Nanobody edits against a DUF3861 domain-containing protein

Target, a DUF3861 domain-containing protein from Gammaproteobacteria: MNRVHRYQITLTPLLADDGADADAPVLVFTHHNHDDLIQIVERVRQVSGLEADSAAATAVGLKLLGGVMLAERDNPLFDGLRQPLRQFIQMLKALSKRG

Starting nanobody, numbered sequentially along its chain: QVQLVESGGGLVQTGDSLRLSCAASGRTSSIAVMGWFRQAPGKERELVAAITGSGEAKYYADFAKGRFTISRDNAKNMLYLRMSSLKPEDTAVYYCAANTSPIIYRSGGSIDYWGQGTQVTVSS

The predicted pose of the binder on its target:
């Protein structure tokens, strides 16, 4: 039985250099995934050639989107994306095996 | 079509703990986030803490971190704020809030539903 990893995702705007963001919004939501997203960030960083922030954004974005798409198997919103995303993930996995 | 009713406020002394409760009723299934706001005399309303519908994700304002705990009981449609190590500057009216959007402005702008508020007074 695969473990379910549970995450809180928080987006907090950084303050502007002039300090003018008195009422910047905050976004908080949850994400459940069978994969360890933290470990996937490191694997993508090691194999992709991306800088650290770009690797984290890519890995987290892929897994969040992929998780929604799995929960929404019948939702046509994602139809045009399923195969291209699968192919990209397969390419990243191939890079990891060579490393 | 969501009603929020706060309770548990009162007069306490510096260092005391207090638990606020908020009973939610109506069409609560659409609520993405609930939270507590406070407004001290002469000050703007400010976010204290927020929690997602599942109860698994939480946000705390800096002044609340380490002293306040937000929680909820979805079976009873209850939201809680446990406040500890209370200080006179925590004196305010505390409001329960619920939003259908997961986005929260610290001022409480664009919040869909508000309670009537409950007074918390912390004496020296």

All structures and effects on binding described here are computed, and none has been tested by experiment.

1. What does Glu56Lys, in the nanobody's CDR2, do to the starting design? Prediction: Predicted affinity falls sharply, so the starting design remains the template, the best design so far. Glu56 forms a salt bridge with target Arg6 and a hydrogen bond to target His32, whereas the mutant cannot be placed reliably. Reversing the charge probably turns attraction to Arg6 into repulsion.

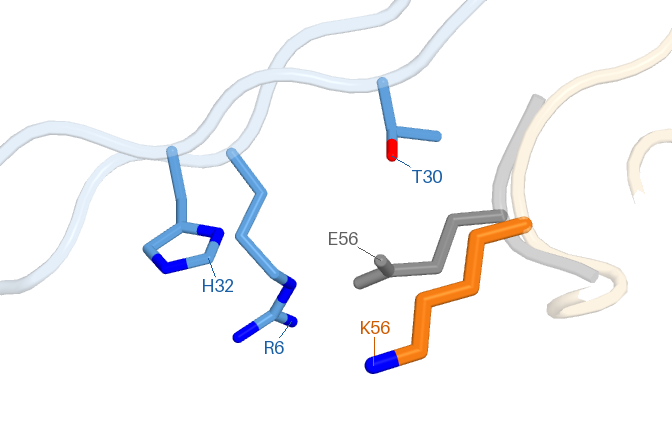
Glu56Lys, with the old side chain in gray, the new one in orange and target Arg6, Thr30 and His32 in blue. The close-ups each come from a single predicted structure, whose polar contacts are dashed; the description keeps to bonds found in a majority of the models.

2. How does Glu56Gly compare with the template? Prediction: It ranks worse. Glycine has no side chain to reach target Arg6 or His32 and only grazes target Gln8 and Thr30. Nanobody Ala57 gains packing against target Phe29, apparently too little to replace the polar bonds.

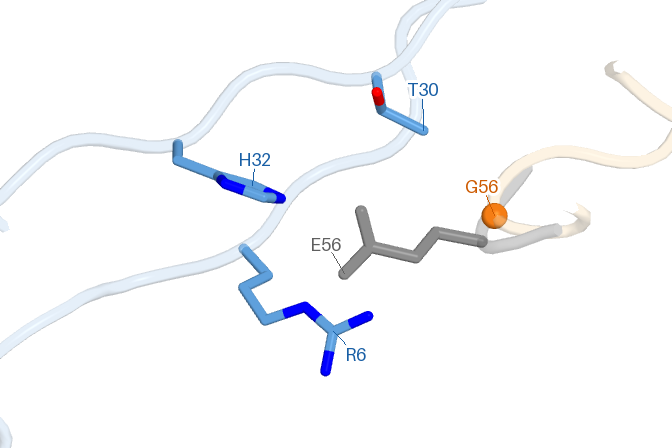
Glu56Gly, shown with target Arg6, Thr30 and His32.

3. What follows from Ser107Phe in CDR3? Prediction: Predicted binding is much weaker. Ser107 hydrogen-bonds to target Asp23 through both backbone and side chain, while phenylalanine simply rests against target Ala22 and Asp23. Nanobody Tyr105 also loses its packing on Asp23, and nanobody Arg106 its bonds to target Asp23 and Ala24, suggesting that the rigid ring dislodges this stretch of the loop.

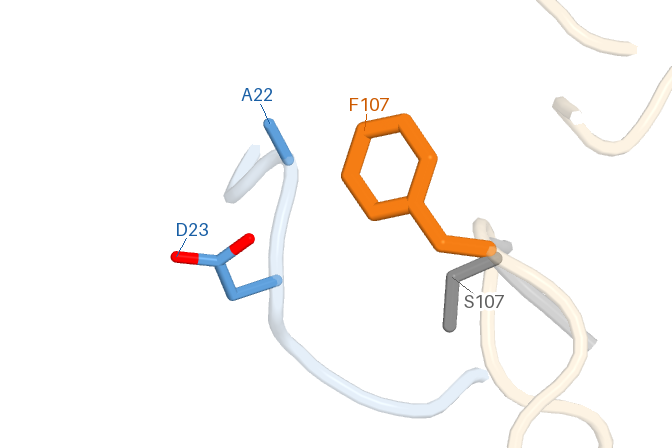
Ser107Phe, shown with target Ala22 and Asp23.

4. How does Glu56His fare? Prediction: The calculation disfavors it. The salt bridge to target Arg6 and the bond to target His32 give way to faint contact with target Arg6, Gln8 and Thr30. Histidine is polar but lacks a negative charge, so polarity alone seems insufficient here.

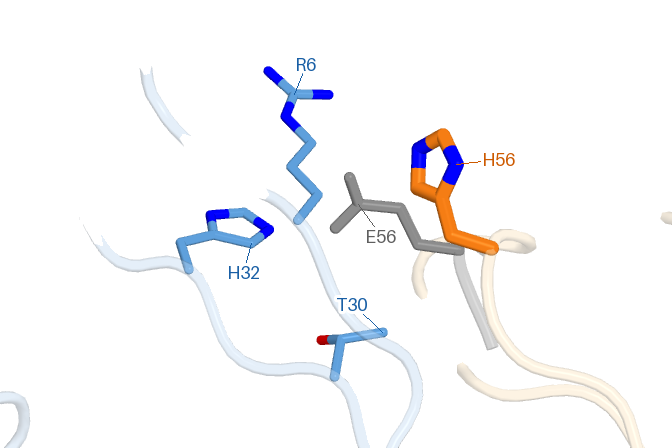
Glu56His, shown with target Arg6, Thr30 and His32.

5. What is the effect of Glu56Tyr+Lys58Arg, both in CDR2? Prediction: The mutant ranks far worse. In the template, Glu56 engages target Arg6 and His32, and the Lys58 backbone bonds to target Gln8. The mutant has no dependable modeled position. Losing the acid is a plausible cause, although its share cannot be separated from that of Lys58Arg.

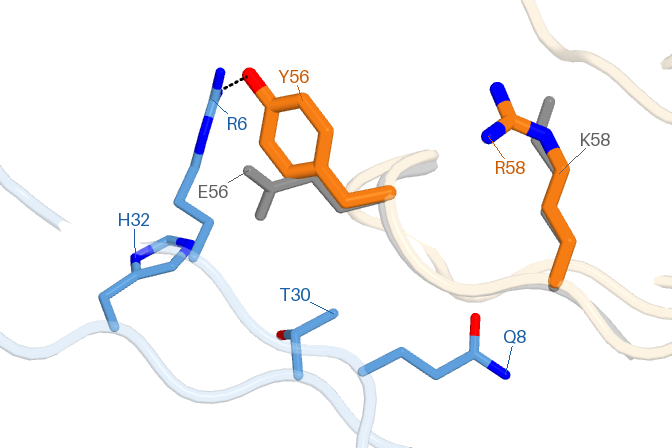
Glu56Tyr+Lys58Arg, shown with target Arg6, Gln8, Thr30 and His32.

6. What happens with Glu56Tyr+Ser107Val, spanning CDR2 and CDR3? Prediction: Predicted affinity falls steeply. Tyrosine removes the charge that pairs with target Arg6, and valine removes the hydroxyl that bonds to target Asp23. Either loss could matter, but the modeled complex is too uncertain to show new contacts.

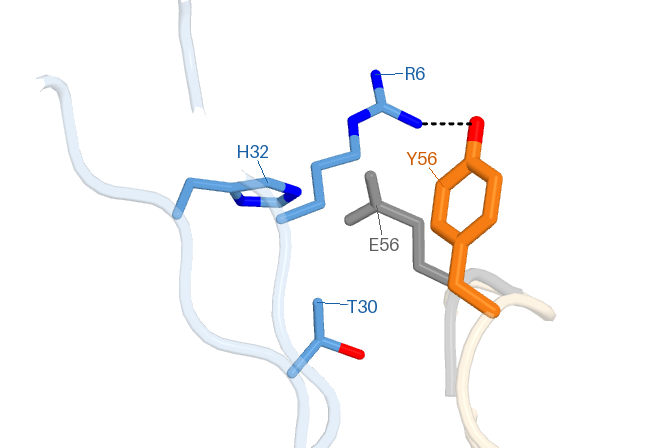
The Glu56Tyr edit, shown with target Arg6, Thr30 and His32.

7. Where does Tyr59Ala+Tyr105Lys, in CDR2 and CDR3, rank? Prediction: It ranks far worse than the template. Tyr59 lies against target Val26, and Tyr105 against target Asp23 and Pro25. With both rings gone, no trustworthy arrangement emerges. Small alanine and flexible, charged lysine are probably poor substitutes for broad aromatic surfaces.

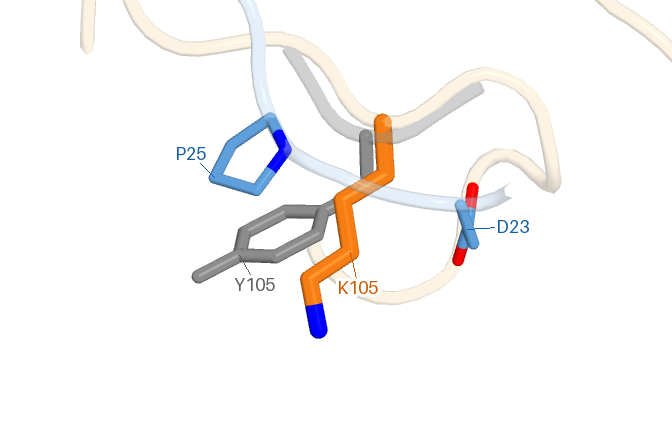
The Tyr105Lys edit, shown with target Asp23 and Pro25.

8. What does Ala57Ser+Lys58Thr do in CDR2? Prediction: Predicted binding is about the same, and the template is kept. Ser57 retains alanine's packing on target Gln8 and adds a hydrogen bond to target Thr30, which nanobody Glu56 now also contacts. These additions bring no clear gain. Thr58 preserves the bond to target Gln8, plausibly because it comes from the backbone and does not need lysine's side chain.

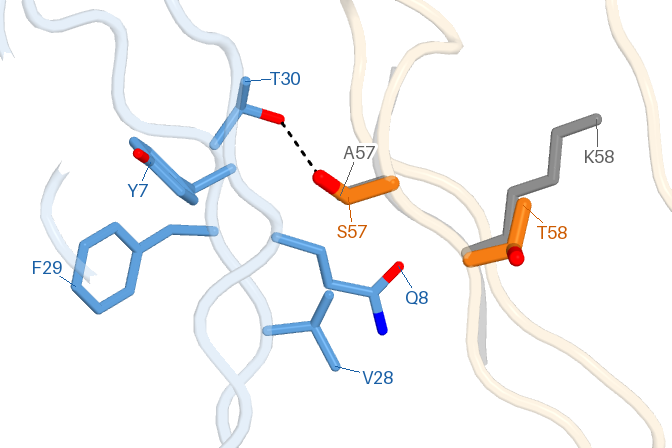
Ala57Ser+Lys58Thr, shown with target Gln8, Phe29 and Thr30.

9. How does the calculation treat Arg106Trp in CDR3? Prediction: The mutant is disfavored. Like arginine, tryptophan bonds to target Asp23 through its backbone and also bonds to the backbone of target Ala24. The contacts therefore leave the decline unexplained.

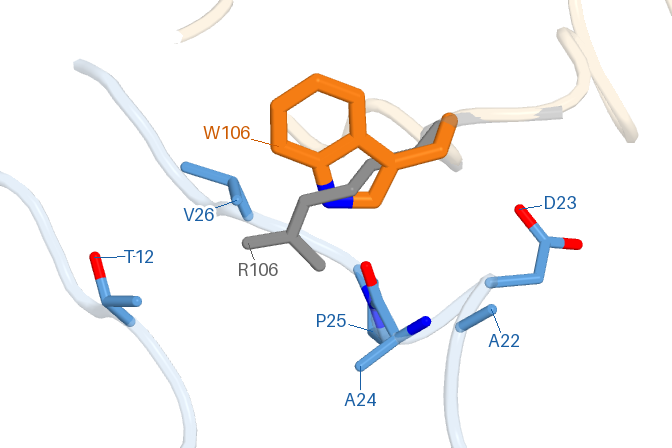
Arg106Trp, shown with target Thr12, Asp23, Ala24 and Val26.

10. What comes of Pro102Arg+Ile103Lys in CDR3? Prediction: Predicted binding is far weaker. Pro102 sits against target Leu27, and Ile103 brushes target Pro25, Val26 and Leu27. The mutant's placement is unresolved. Adjacent positive charges may suit this nonpolar stretch poorly, and losing proline may loosen the loop.

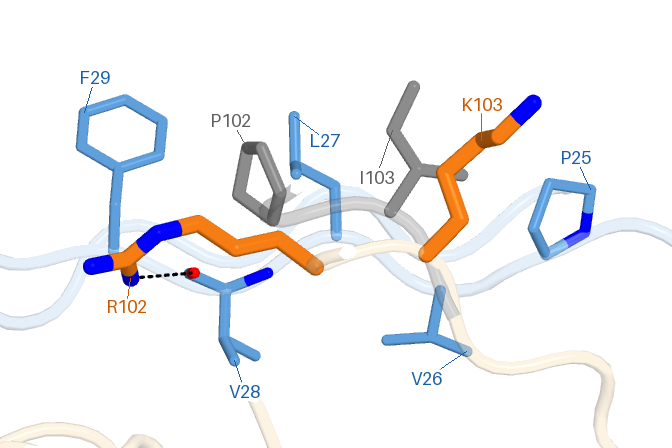
Pro102Arg+Ile103Lys, shown with target Pro25 through Phe29.

11. How does Glu56Ser+Ser107Asn compare? Prediction: The calculation strongly disfavors it. The template's side chains bond to target Arg6 and His32 from position 56 and to target Asp23 from position 107, but the mutant's contacts cannot be assigned with confidence. Serine cannot make the salt bridge, which fits the earlier results at 56. The role of asparagine remains unknown.

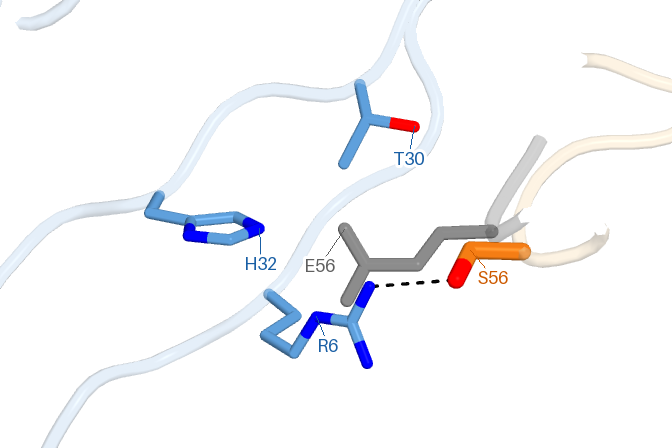
The Glu56Ser edit, shown with target Arg6, Thr30 and His32.

12. What results from Thr52Ile+Ile104Asn, in CDR2 and CDR3? Prediction: There is a large fall in predicted affinity. Thr52 nestles against target Val28 and Phe29, while Ile104 pairs backbone to backbone with target Val26. The mutant yields no reliable complex. Isoleucine might crowd position 52, or asparagine might support the strand-like pairing less well, but neither edit is tried alone.

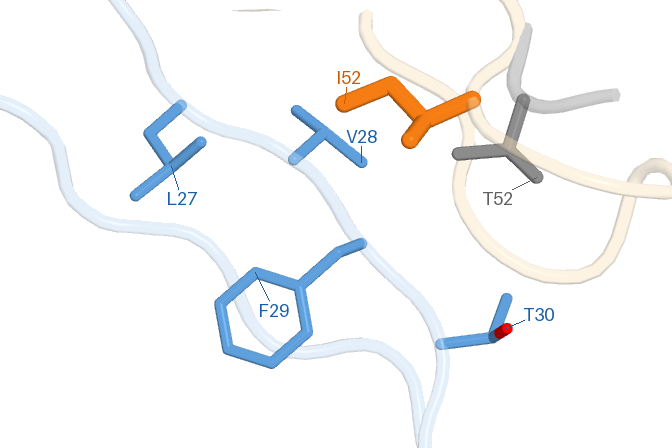
The Thr52Ile edit, laid onto the earlier design's pose, with target Leu27 through Thr30.

13. What is the effect of Val33Leu+Ser107Arg, in CDR1 and CDR3? Prediction: Predicted affinity rises, and this mutant becomes the template. Val33 has no lasting target contact, whereas the longer leucine just reaches target Val28. Arg107 keeps the backbone bond to target Asp23 and replaces serine's side-chain bond with packing, putting a positive charge near the acid. Nanobody Pro102 also gains a backbone bond with the target Val28 backbone. The extended pairing may help, though neither edit can take the credit alone.

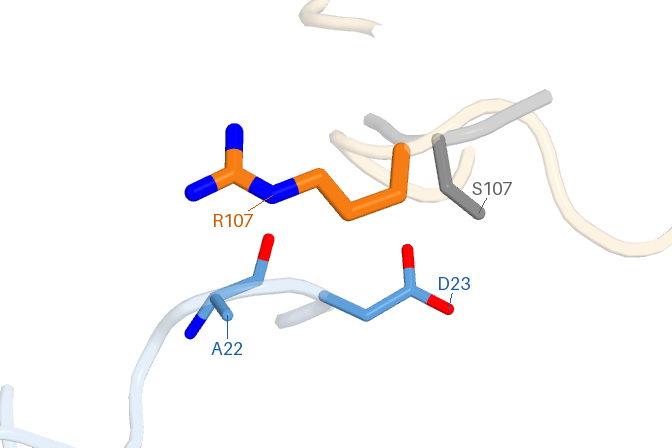
The Ser107Arg edit, shown with target Ala22 and Asp23.

14. How does Arg106Ser fare on this template? Prediction: It ranks better and is carried forward with Leu33 and Arg107. In the outgoing template, Arg106 holds only its backbone bond to target Asp23. Serine keeps that and bonds to the backbone of target Ala24 through both its own backbone and its hydroxyl. The backbone of nanobody Gly109 also gains a bond to target Asp23. A shorter side chain may let CDR3 settle closer to the target loop.

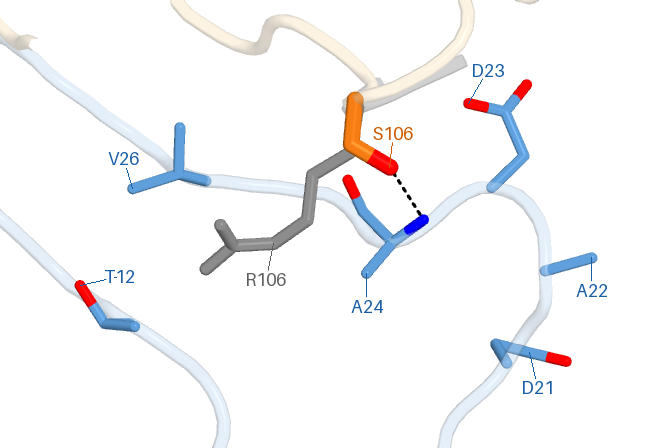
Arg106Ser, shown with target Ala22, Asp23, Ala24 and Val26.

15. What happens with Arg107Gly+Gly109Lys in CDR3? Prediction: Predicted binding is weaker. In the current template, Arg107 leans on target Ala22 and Asp23 and bonds to the Ala22 backbone. Glycine retains only the backbone bond to Asp23. Lys109 loses the bond that Gly109 makes to the same aspartate and scarcely touches it. A nearby positive charge apparently cannot replace these specific contacts.

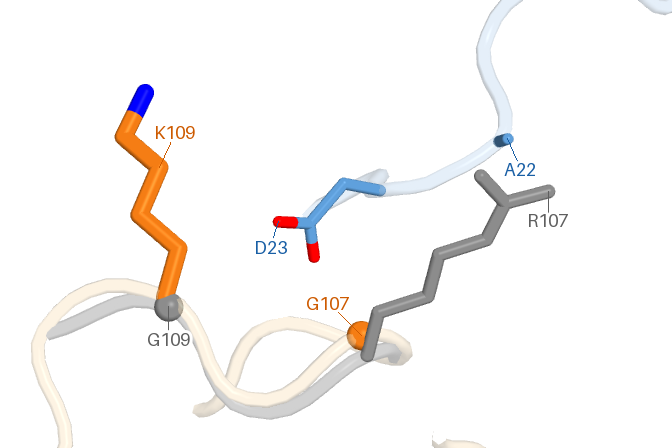
Arg107Gly+Gly109Lys, shown with target Ala22 and Asp23.

16. Where does Ser106Leu rank? Prediction: It is roughly level with the template, which keeps serine. Leucine preserves the backbone bonds to target Asp23 and Ala24 and trades the hydroxyl bond for packing against target Ala24 and Val26. The hydroxyl thus seems dispensable. What serine and leucine share, and the longer arginine and tryptophan lack, is backbone pairing with target Ala24.

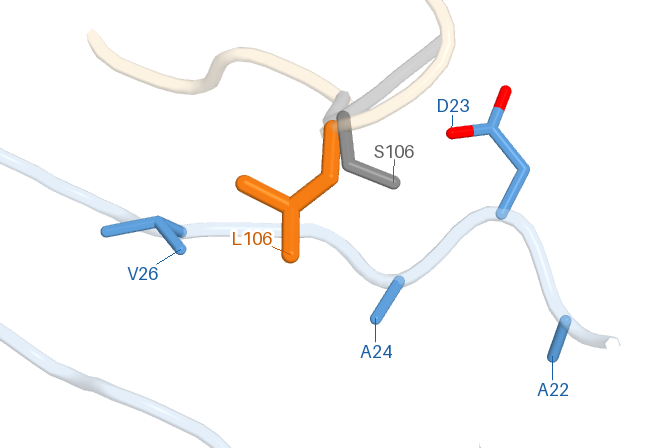
Ser106Leu, shown with target Ala22, Asp23, Ala24 and Val26.

17. What does Ile103Arg do in CDR3? Prediction: The mutant is heavily disfavored by the calculation. Both residues only skim target Pro25, Val26 and Leu27, so their direct contacts explain little. Farther along the nanobody, Ser106 gains a bond to target Asp23 but loses its bonds to target Ala24, and Gly109 lets go of Asp23. Isoleucine may therefore help to shape the loop.

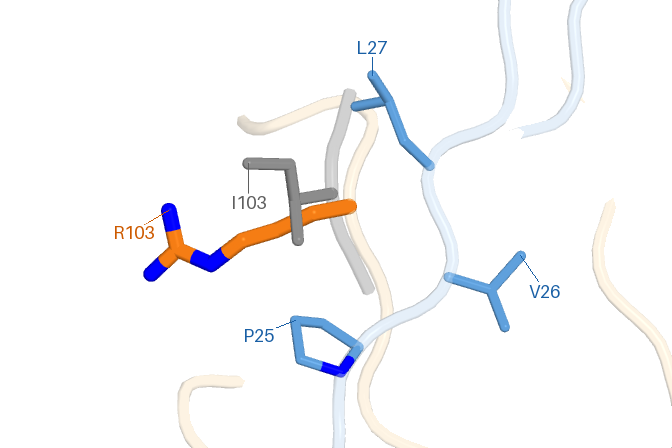
Ile103Arg, shown with target Pro25, Val26 and Leu27.

18. What follows from Tyr105Glu in CDR3? Prediction: Predicted affinity falls a long way. Tyrosine covers target Asp23, Ala24 and Pro25, but glutamate packs only against Pro25. Nanobody Ser106 and Gly109 lose their backbone bonds to this target loop, although nanobody Leu33 now packs against target Val28. Loss of the ring and repulsion from target Asp23 may both contribute.

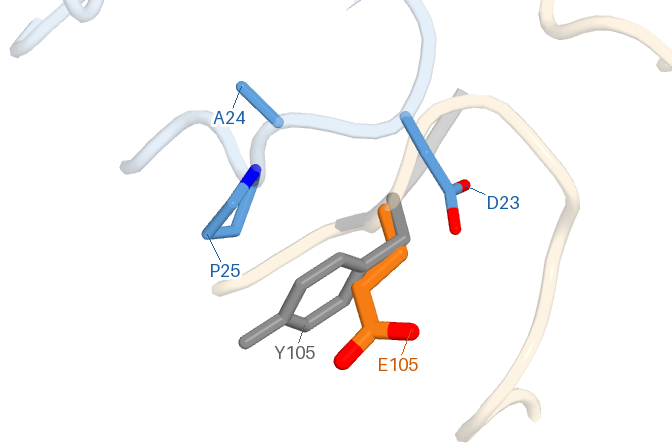
Tyr105Glu, shown with target Asp23, Ala24 and Pro25.

19. How does Tyr59Gly in CDR2 compare? Prediction: It ranks far worse. The template's Tyr59 lies across target Val26 and Val28, while glycine makes no persistent target contact. The ring probably supplies important hydrophobic cover for this face of the strand.

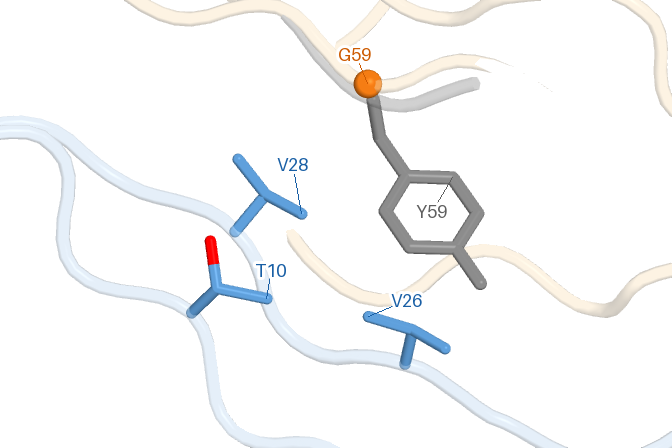
Tyr59Gly, shown with target Thr10, Val26 and Val28.

The best design overall carries Val33Leu+Arg106Ser+Ser107Arg. It ranks far better than the start, and its interface is predicted with confidence.

Final nanobody: QVQLVESGGGLVQTGDSLRLSCAASGRTSSIALMGWFRQAPGKERELVAAITGSGEAKYYADFAKGRFTISRDNAKNMLYLRMSSLKPEDTAVYYCAANTSPIIYSRGGSIDYWGQGTQVTVSS

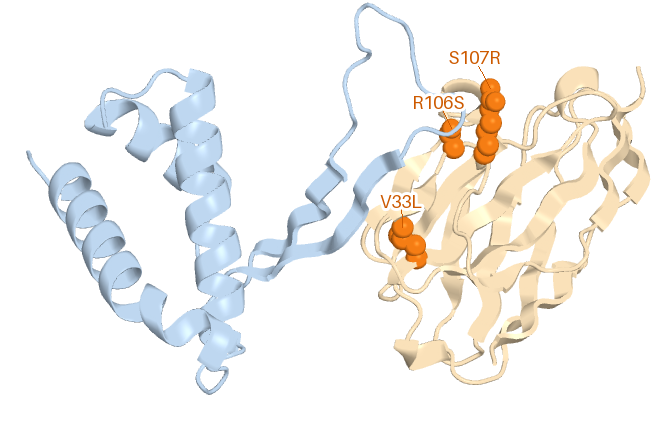
The whole final complex, with the target in pale blue, the nanobody in pale orange and the side chains that differ from the start as orange spheres.

The predictions favor a binder that follows the target's backbone from its Ala22 to Ala24 loop into the adjoining strand. Nanobody Pro102 and Ile104 pair with the backbones of target Val28 and Val26, while the backbones of nanobody positions 106, 107 and 109 gather around target Asp23. Serine or leucine suits 106. Arginine at 107, leucine at 33 and glycine at 109 are also favored, though that evidence comes from paired edits.

Among side chains, the predictions favor glutamate at 56 facing target Arg6 and His32, tyrosine at 59 over target Val26 and Val28, tyrosine at 105 against target Asp23 through Pro25, and isoleucine at 103 despite its light contact. Positions 57 and 58 tolerate serine and threonine together. The calculated results argue against removing the acid at 56, stripping the ring from 59, or placing arginine at 103, glutamate at 105, tryptophan at 106 or phenylalanine at 107.